# Minibinder substitutions against an excisionase-family protein

The target was a bacterial DNA binding domain-containing protein of the excisionase family.

Target sequence: MMENKESKVTVPVCEKYTLTIREAAAYFNIGMKKMRRLAEENTGRFAIFSGNRYLIIRTKFEEFLQNTSTL

Starting binder: GVDVDRVLREMEEAIKRNVEEYKKYARENPGEKLSDIVDKLTDASVDSAARIVNYYPAGMVSEEAFRDVMYIFKVFNKMLKKALKDFKEEMQ

The predicted pose of the binder on its target:
Amino acid sequence: MMENKESKVTVPVCEKYTLTIREAAAYFNIGMKKMRRLAEENTGRFAIFSGNRYLIIRTKFEEFLQNTSTL
Amino acid sequence: GVDVDRVLREMEEAIKRNVEEYKKYARENPGEKLSDIVDKLTDASVDSAARIVNYYPAGMVSEEAFRDVMYIFKVFNKMLKKALKDFKEEMQ
């Protein structure tokens, strides 16, 4: 099974559980610096710090946005 | 939901593969600073972990899945810190 090249192709952003800062910024239409600041302020909530970078938990960030936009 | 033990085993295996790949890379690139190679190894390993978690898309919206993923990354971060420490000591 020669699947090494194919293993990283298959998941669109809207189906990913974890996003990079760049992916999240683009997907949610938020500036890169603001997205990074939100991640820093919300580690353990919708953001995970791992190695040398943040990962955004897409579904938890969607919940965050829904809660902040509810009036 | 998320099979925590399987995901962690896959992540540990990915770290081991990445460590061996970057040992080879370091020997093939003796002029590159070790800190830059460690950054590459770190990036590759976090990318691997993210891909492994993202491979399991169904059932990932529950609070239980969230707690499992947070736990998975807590354990992964410990495994990665140890692997990076060992890599630096060996390649110094």

All structures and binding outcomes described here were predicted by computation, and none was measured.

## The helix 2–helix 3 loop and its flanks

The first variant, F66Y in binder helix 3, outperformed the starting design in silico. Phe66 had rested against the target's Arg45, Ile57 and Lys60. Tyr66 kept that packing and added hydrogen bonds to the backbone of target Gly44 and Arg45. The gain probably came from the hydroxyl, which offers a polar partner without sacrificing the ring. F66Y was carried forward.

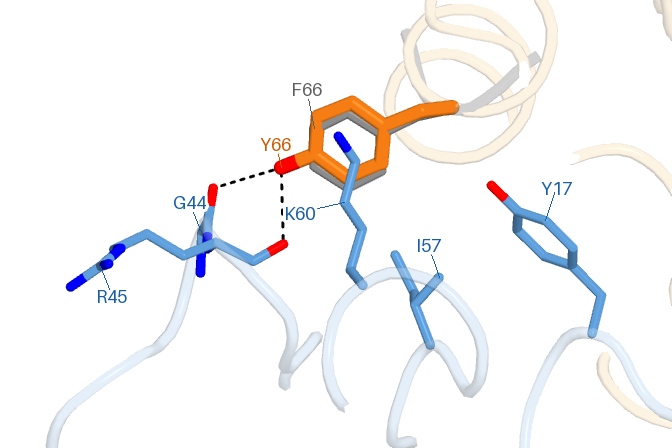
F66Y near target Gly44, Arg45, Ile57 and Lys60, with the old side chain in gray, the new one in orange and target residues in blue. Throughout, dashed lines are the polar contacts of just the one model drawn; the description keeps to bonds found in a majority of the models.

A58R, in the binder's loop, came out level with the best design so far in the prediction. Ala58 had only grazed the target's Glu15 and Arg58, and the new arginine found no lasting partner despite its length and charge. The substitution was not kept.

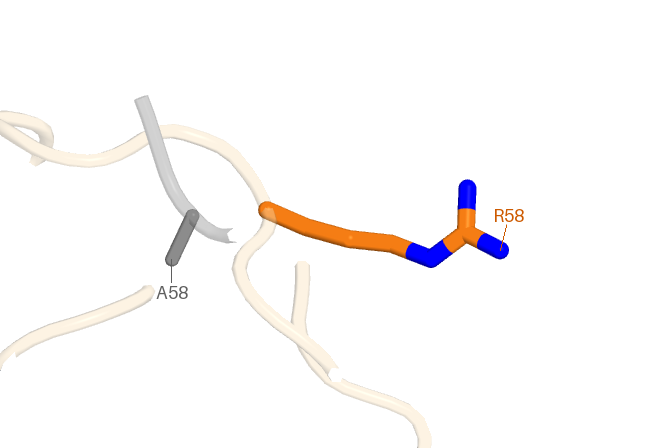
A58R, with the old binder laid onto the new pose and no target residue close enough to draw.

Together, D43A, N54H and E63F were predicted to be very harmful. The variant could not be placed reliably on the target, so only the old contacts offered clues. Binder Asp43 had hydrogen-bonded to target Asn52 and Arg53, binder Asn54 to target Tyr17 and Thr18, and binder Glu63 had formed a salt bridge with target Lys60. Disturbing any of these polar links could have contributed.

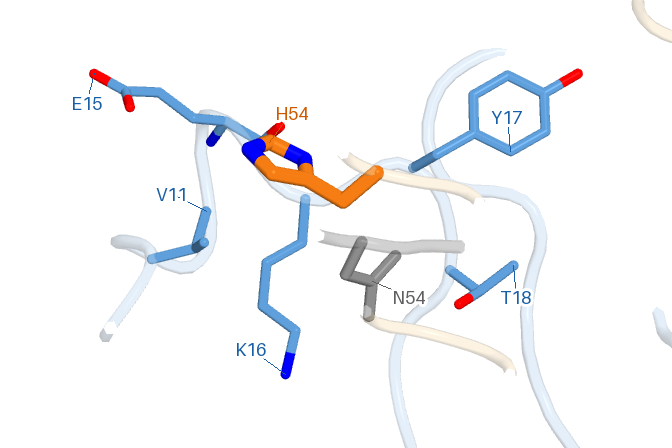
N54H with target Lys16, Tyr17 and Thr18.

The loop substitution M60R underperformed the best design so far in silico. Met60 had lightly touched target Tyr17 and Thr59. Arg60 only brushed Tyr17, while binder Ala65 gained packing against that ring. These small shifts did not explain the loss.

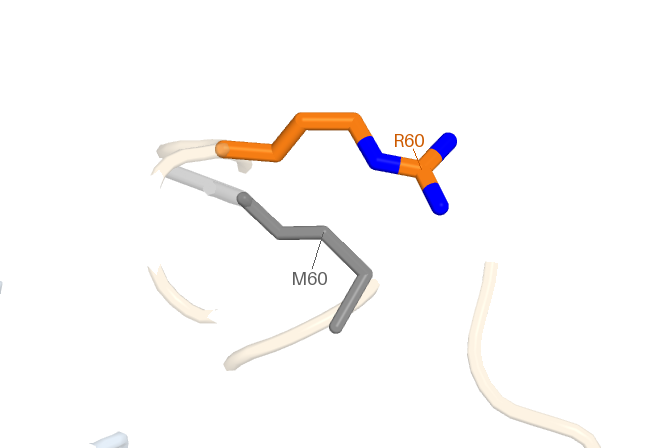
M60R, with no target residue close enough to draw.

A58P was predicted to be harmless but no improvement. Unlike the loosely engaged alanine, Pro58 lay against target Tyr17. Proline's nonpolar ring can suit an aromatic neighbour, but this contact brought no net benefit, and the binder retained Ala58.

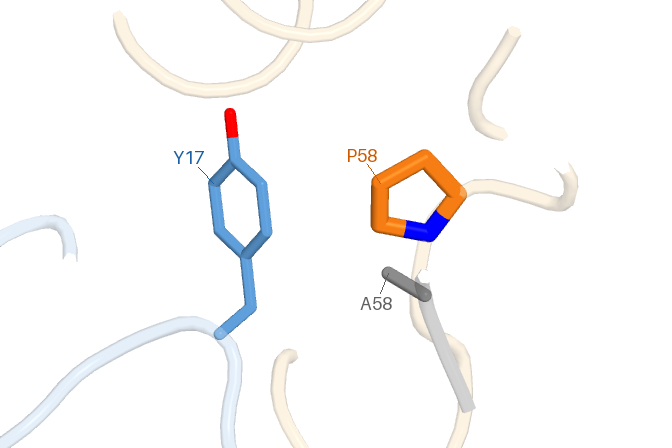
A58P beside target Tyr17, with the old binder laid onto the new pose.

## The target-facing sides of helices 2 and 3

A variant combining N54Y, Y66D and F73I came out far behind in the prediction. No dependable binding arrangement emerged. It replaced the hydrogen-bonding amide of binder Asn54 with a bulky ring and removed the rings of Tyr66 and Phe73, the latter of which had covered target Ile48 and Leu55. The damage could not be assigned to one substitution.

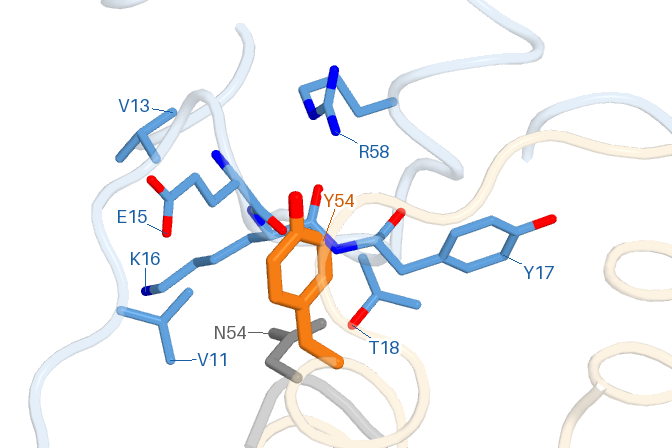
N54Y near target Lys16, Tyr17 and Thr18, with the variant laid onto the earlier design's pose.

With A50F, A58R and V61H, the binder underperformed by a wide margin in silico. Phe50 kept alanine's contact with target Leu55 and also reached Thr20. Binder Arg58 met target Val11, and His61 sat against target Thr59 as valine had. However, binder Val46 lost its packing on target Ser50, as did binder Val53 on target Tyr17. One possibility is that the added bulk displaced helix 2.

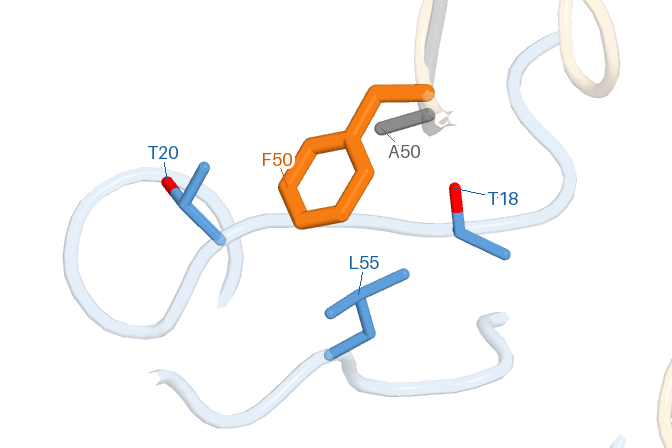
A50F among target Thr18, Thr20 and Leu55.

The helix 3 substitutions E63D, M70F and N77D were jointly predicted to be strongly harmful. Asp63 preserved the salt bridge to target Lys60, and Phe70 added target Ile57 to methionine's contacts with Gly44 and Ile48. Asp77 still engaged target Ser50 but lost the hydrogen bond to the Phe49 backbone, and binder Val61 no longer packed against target Thr59. A shorter side chain at 63 or a stiffer one at 70 may have shifted the helix.

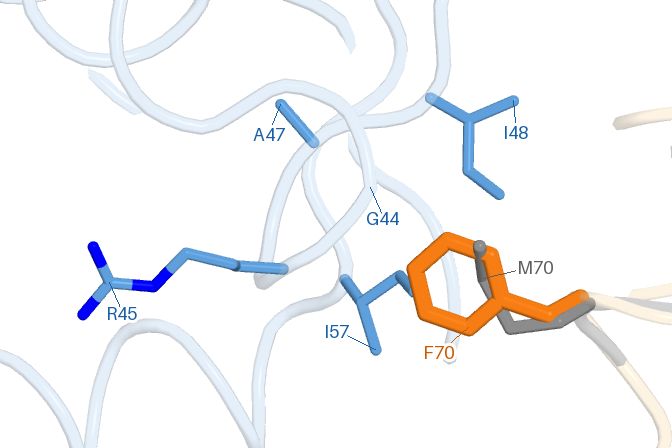
M70F with target Gly44, Ile48 and Ile57.

N77D alone performed about as well in silico as the best design so far, and was not adopted. Asp77 retained a hydrogen bond to target Ser50 but gave up asparagine's packing there and its bond to the target's Phe49 backbone. Those contacts appeared dispensable, suggesting that the preceding variant suffered from E63D, M70F or the combination.

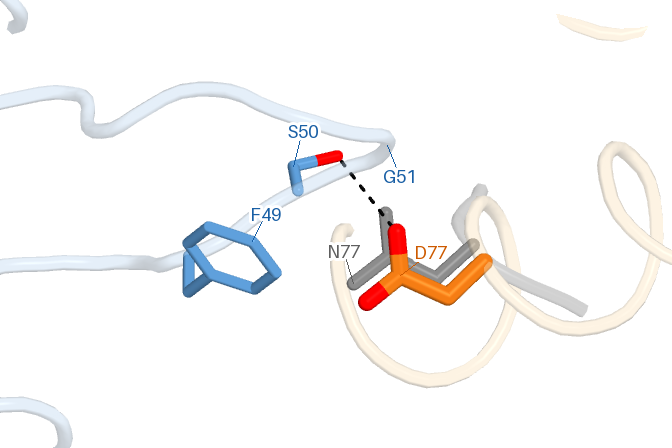
N77D beside target Phe49, Ser50 and Gly51.

E63Y, V69M and F76T put the binder far behind in the prediction. Its position on the target became uncertain, leaving the cause unresolved. Previously, Glu63 had paired with target Lys60, Val69 had leaned on target Tyr17, and Phe76 had just reached target Ser50. Tyrosine could not supply glutamate's charge, and methionine may have been too long for valine's space.

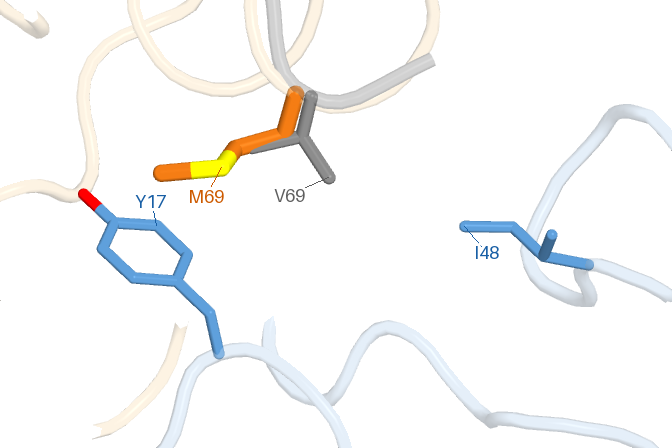
V69M with target Tyr17 and Ile48.

## Helix 2 and the middle of helix 3

The combination of A50L, N54S and L80V heavily underperformed in silico. Leu50 contacted target Thr18 as well as Leu55. Ser54 only skimmed target Val9 and Val11, losing asparagine's packing on Lys16 and hydrogen bonds to Tyr17 and Thr18. Val80 lacked leucine's faint contact with target Gly51, although binder Asn77 gained a hydrogen bond to that residue's backbone.

Binder Val46 and Val53 again lost their packing on target Ser50 and Tyr17, respectively, as in the variant containing A50F. Crowding at position 50 and the missing bonds at 54 were both plausible causes.

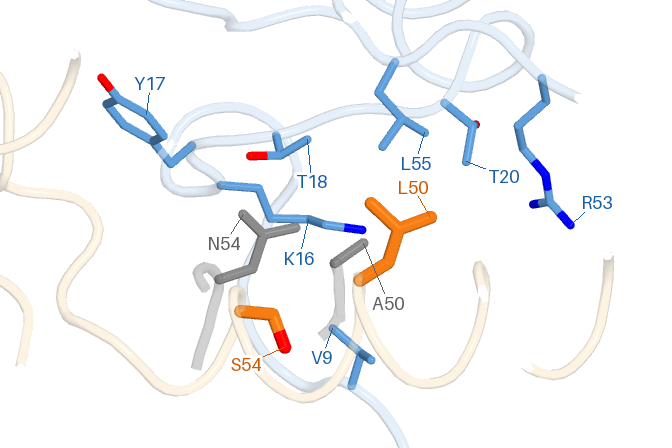
N54S and A50L with target Lys16, Tyr17, Thr18 and Leu55.

D39K, D43E and N54V, all in helix 2, were predicted to be very harmful as a set. Position 39 remained only loosely in touch with target Asn52. Glu43 kept aspartate's charge but lost the hydrogen bonds to target Asn52 and Arg53. Val54, whose side chain cannot hydrogen-bond, merely grazed target Glu15 and Tyr17. Losing polar attachments at two points along the helix probably accounted for the result.

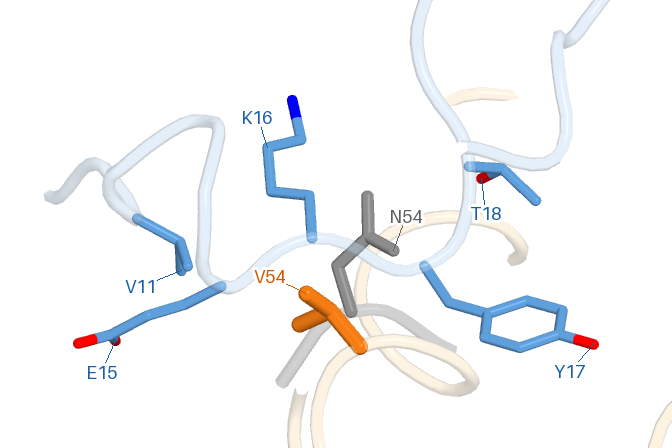
N54V near target Glu15, Lys16, Tyr17 and Thr18.

The single substitution M70N in helix 3 came out far behind the best design so far in the prediction. Met70 had fitted against target Gly44 and Ile48, whereas Asn70 made only glancing contact with Ile48 and Ile57. Binder Val61 also lost its packing on target Thr59. A short polar amide was apparently a poor match for this hydrophobic patch.

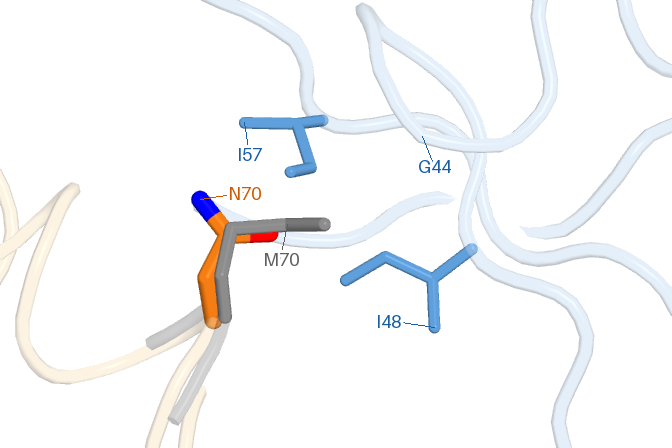
M70N with target Gly44, Ile48 and Ile57.

A variant carrying D43L, A50V and F76P greatly underperformed in silico. It had no trustworthy modelled complex. Leucine removed the polar side chain facing target Asn52, valine added bulk beside target Leu55, and proline risked distorting binder helix 3. Although Phe76 had contributed little direct contact, a proline there could have disturbed its neighbours. These effects could not be separated.

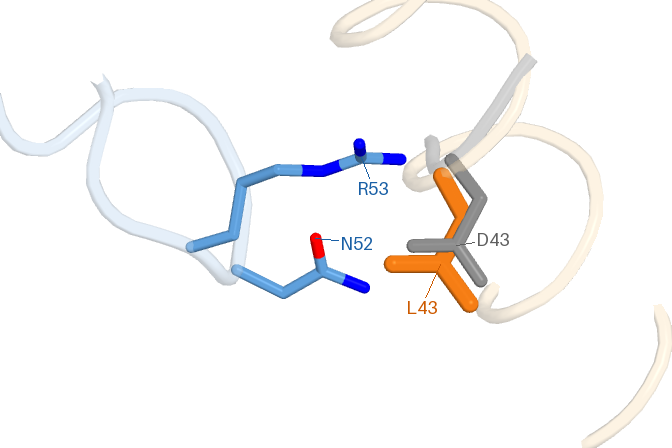
D43L beside target Asn52 and Arg53, with the variant laid onto the earlier design's pose.

## The surface around target Tyr17

V53I, Y55M and Y66E together came out behind in the prediction. In helix 2, Ile53 maintained valine's packing on target Tyr17, while Met55 traded tyrosine's contact with target Lys5 for slight ones with Val9 and Val11. Glu66 hydrogen-bonded to target Thr59 and formed a salt bridge with Lys60, but lost tyrosine's contacts with Gly44, Arg45 and Ile57 and lay near the target's like-charged Glu63.

The binder's own Glu63 lost its bridge to target Lys60, so one ion pair simply replaced another. New contacts from binder Val2, Pro57 and Val61 to target Tyr17 evidently did not compensate.

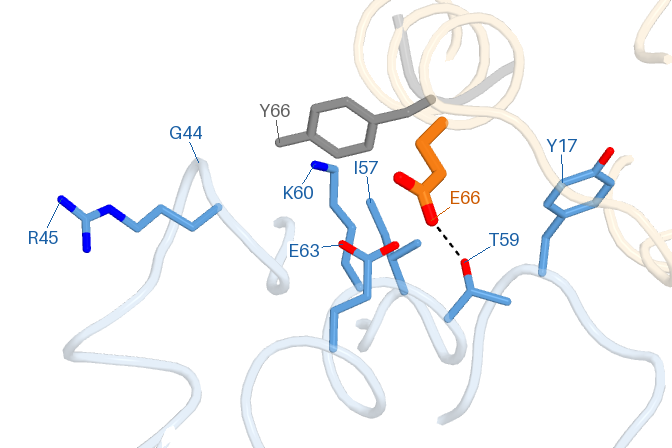
Y66E among target Gly44, Arg45, Ile57, Thr59, Lys60 and Glu63.

On its own, Y66D was predicted to be severely harmful. Asp66 formed hydrogen bonds with target Tyr17 and Thr59 and a salt bridge with Lys60, while binder Met70 gained packing on target Ile57. Gone were tyrosine's packing on target Arg45 and Ile57 and its bonds to the Gly44 and Arg45 backbone. The site appeared to value an aromatic ring's shape and reach above new charged contacts.

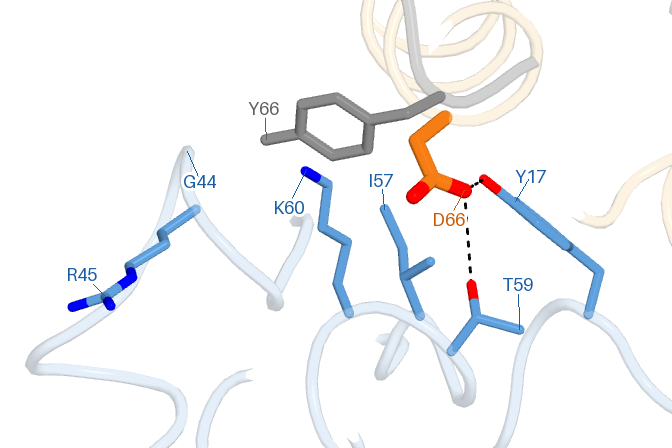
Y66D with target Tyr17, Gly44, Arg45, Ile57, Thr59 and Lys60.

The variant with E21K, P57F and A58R far outperformed the best design so far in silico, and all three substitutions were kept. At the end of helix 2, Phe57 settled against target Tyr17, where proline had made no stable contact. Binder Arg58 lay along target Val11 and Glu15 and formed a salt bridge with the latter. Binder Gly59 gained a backbone-to-backbone hydrogen bond with target Glu15, and binder Tyr66 a backbone hydrogen bond to target Tyr17. Position 21 in helix 1 had no persistent target contact before or after.

Since A58R alone had been neutral, Phe57 may have positioned the loop so that arginine could reach its partner, although no variant isolated P57F or E21K.

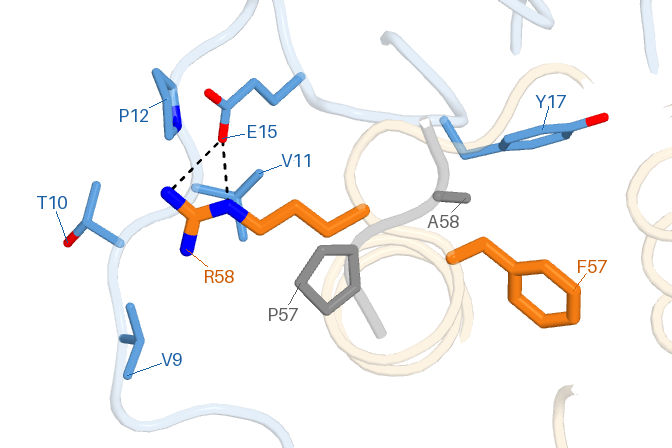
A58R and P57F with target Val11, Glu15 and Tyr17.

## The interface as a whole

The best design overall carried E21K, P57F, A58R and F66Y. It came out far ahead of the start in the prediction, with a confidently modelled interface.

Final binder: GVDVDRVLREMEEAIKRNVEKYKKYARENPGEKLSDIVDKLTDASVDSAARIVNYYFRGMVSEEAYRDVMYIFKVFNKMLKKALKDFKEEMQ

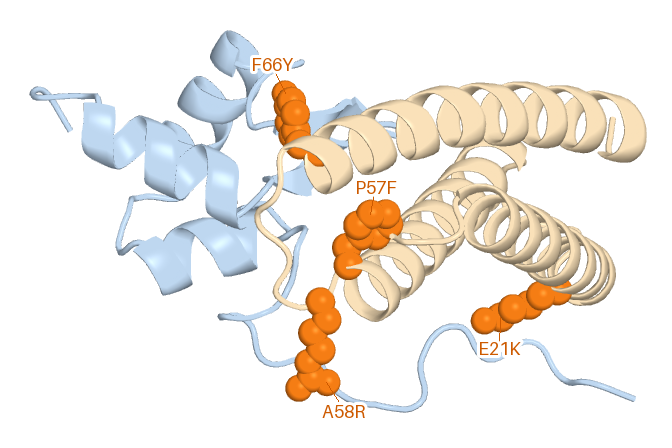
The final complex, with the target in pale blue, the binder in pale orange and side chains that differ from the start as orange spheres.

On binder helix 3, the predictions favored tyrosine at 66, combining packing on target Arg45, Ile57 and Lys60 with hydrogen bonds to the target backbone. They also favored flexible, hydrophobic methionine at 70, against target Gly44 and Ile48. Single substitutions supported both preferences. Around the loop, they favored aromatic Phe57 on target Tyr17 together with positively charged Arg58 by target Glu15, a pairing seen only alongside E21K.

Evidence elsewhere came from combined substitutions and was less certain. It favored retaining binder Asp43 by target Asn52 and Arg53, small Ala50 against target Leu55, and the Asn54 amide at target Tyr17 and Thr18. It likewise supported acidic Glu63 opposite target Lys60 and aromatic Phe73 over target Ile48 and Leu55.

The predictions argued against an acid at binder position 66 or a short polar residue at 70 and, more tentatively, against bulk at 50, replacement of Asn54 or proline within helix 3. They favored adding contacts while leaving the existing packing and hydrogen bonds largely intact.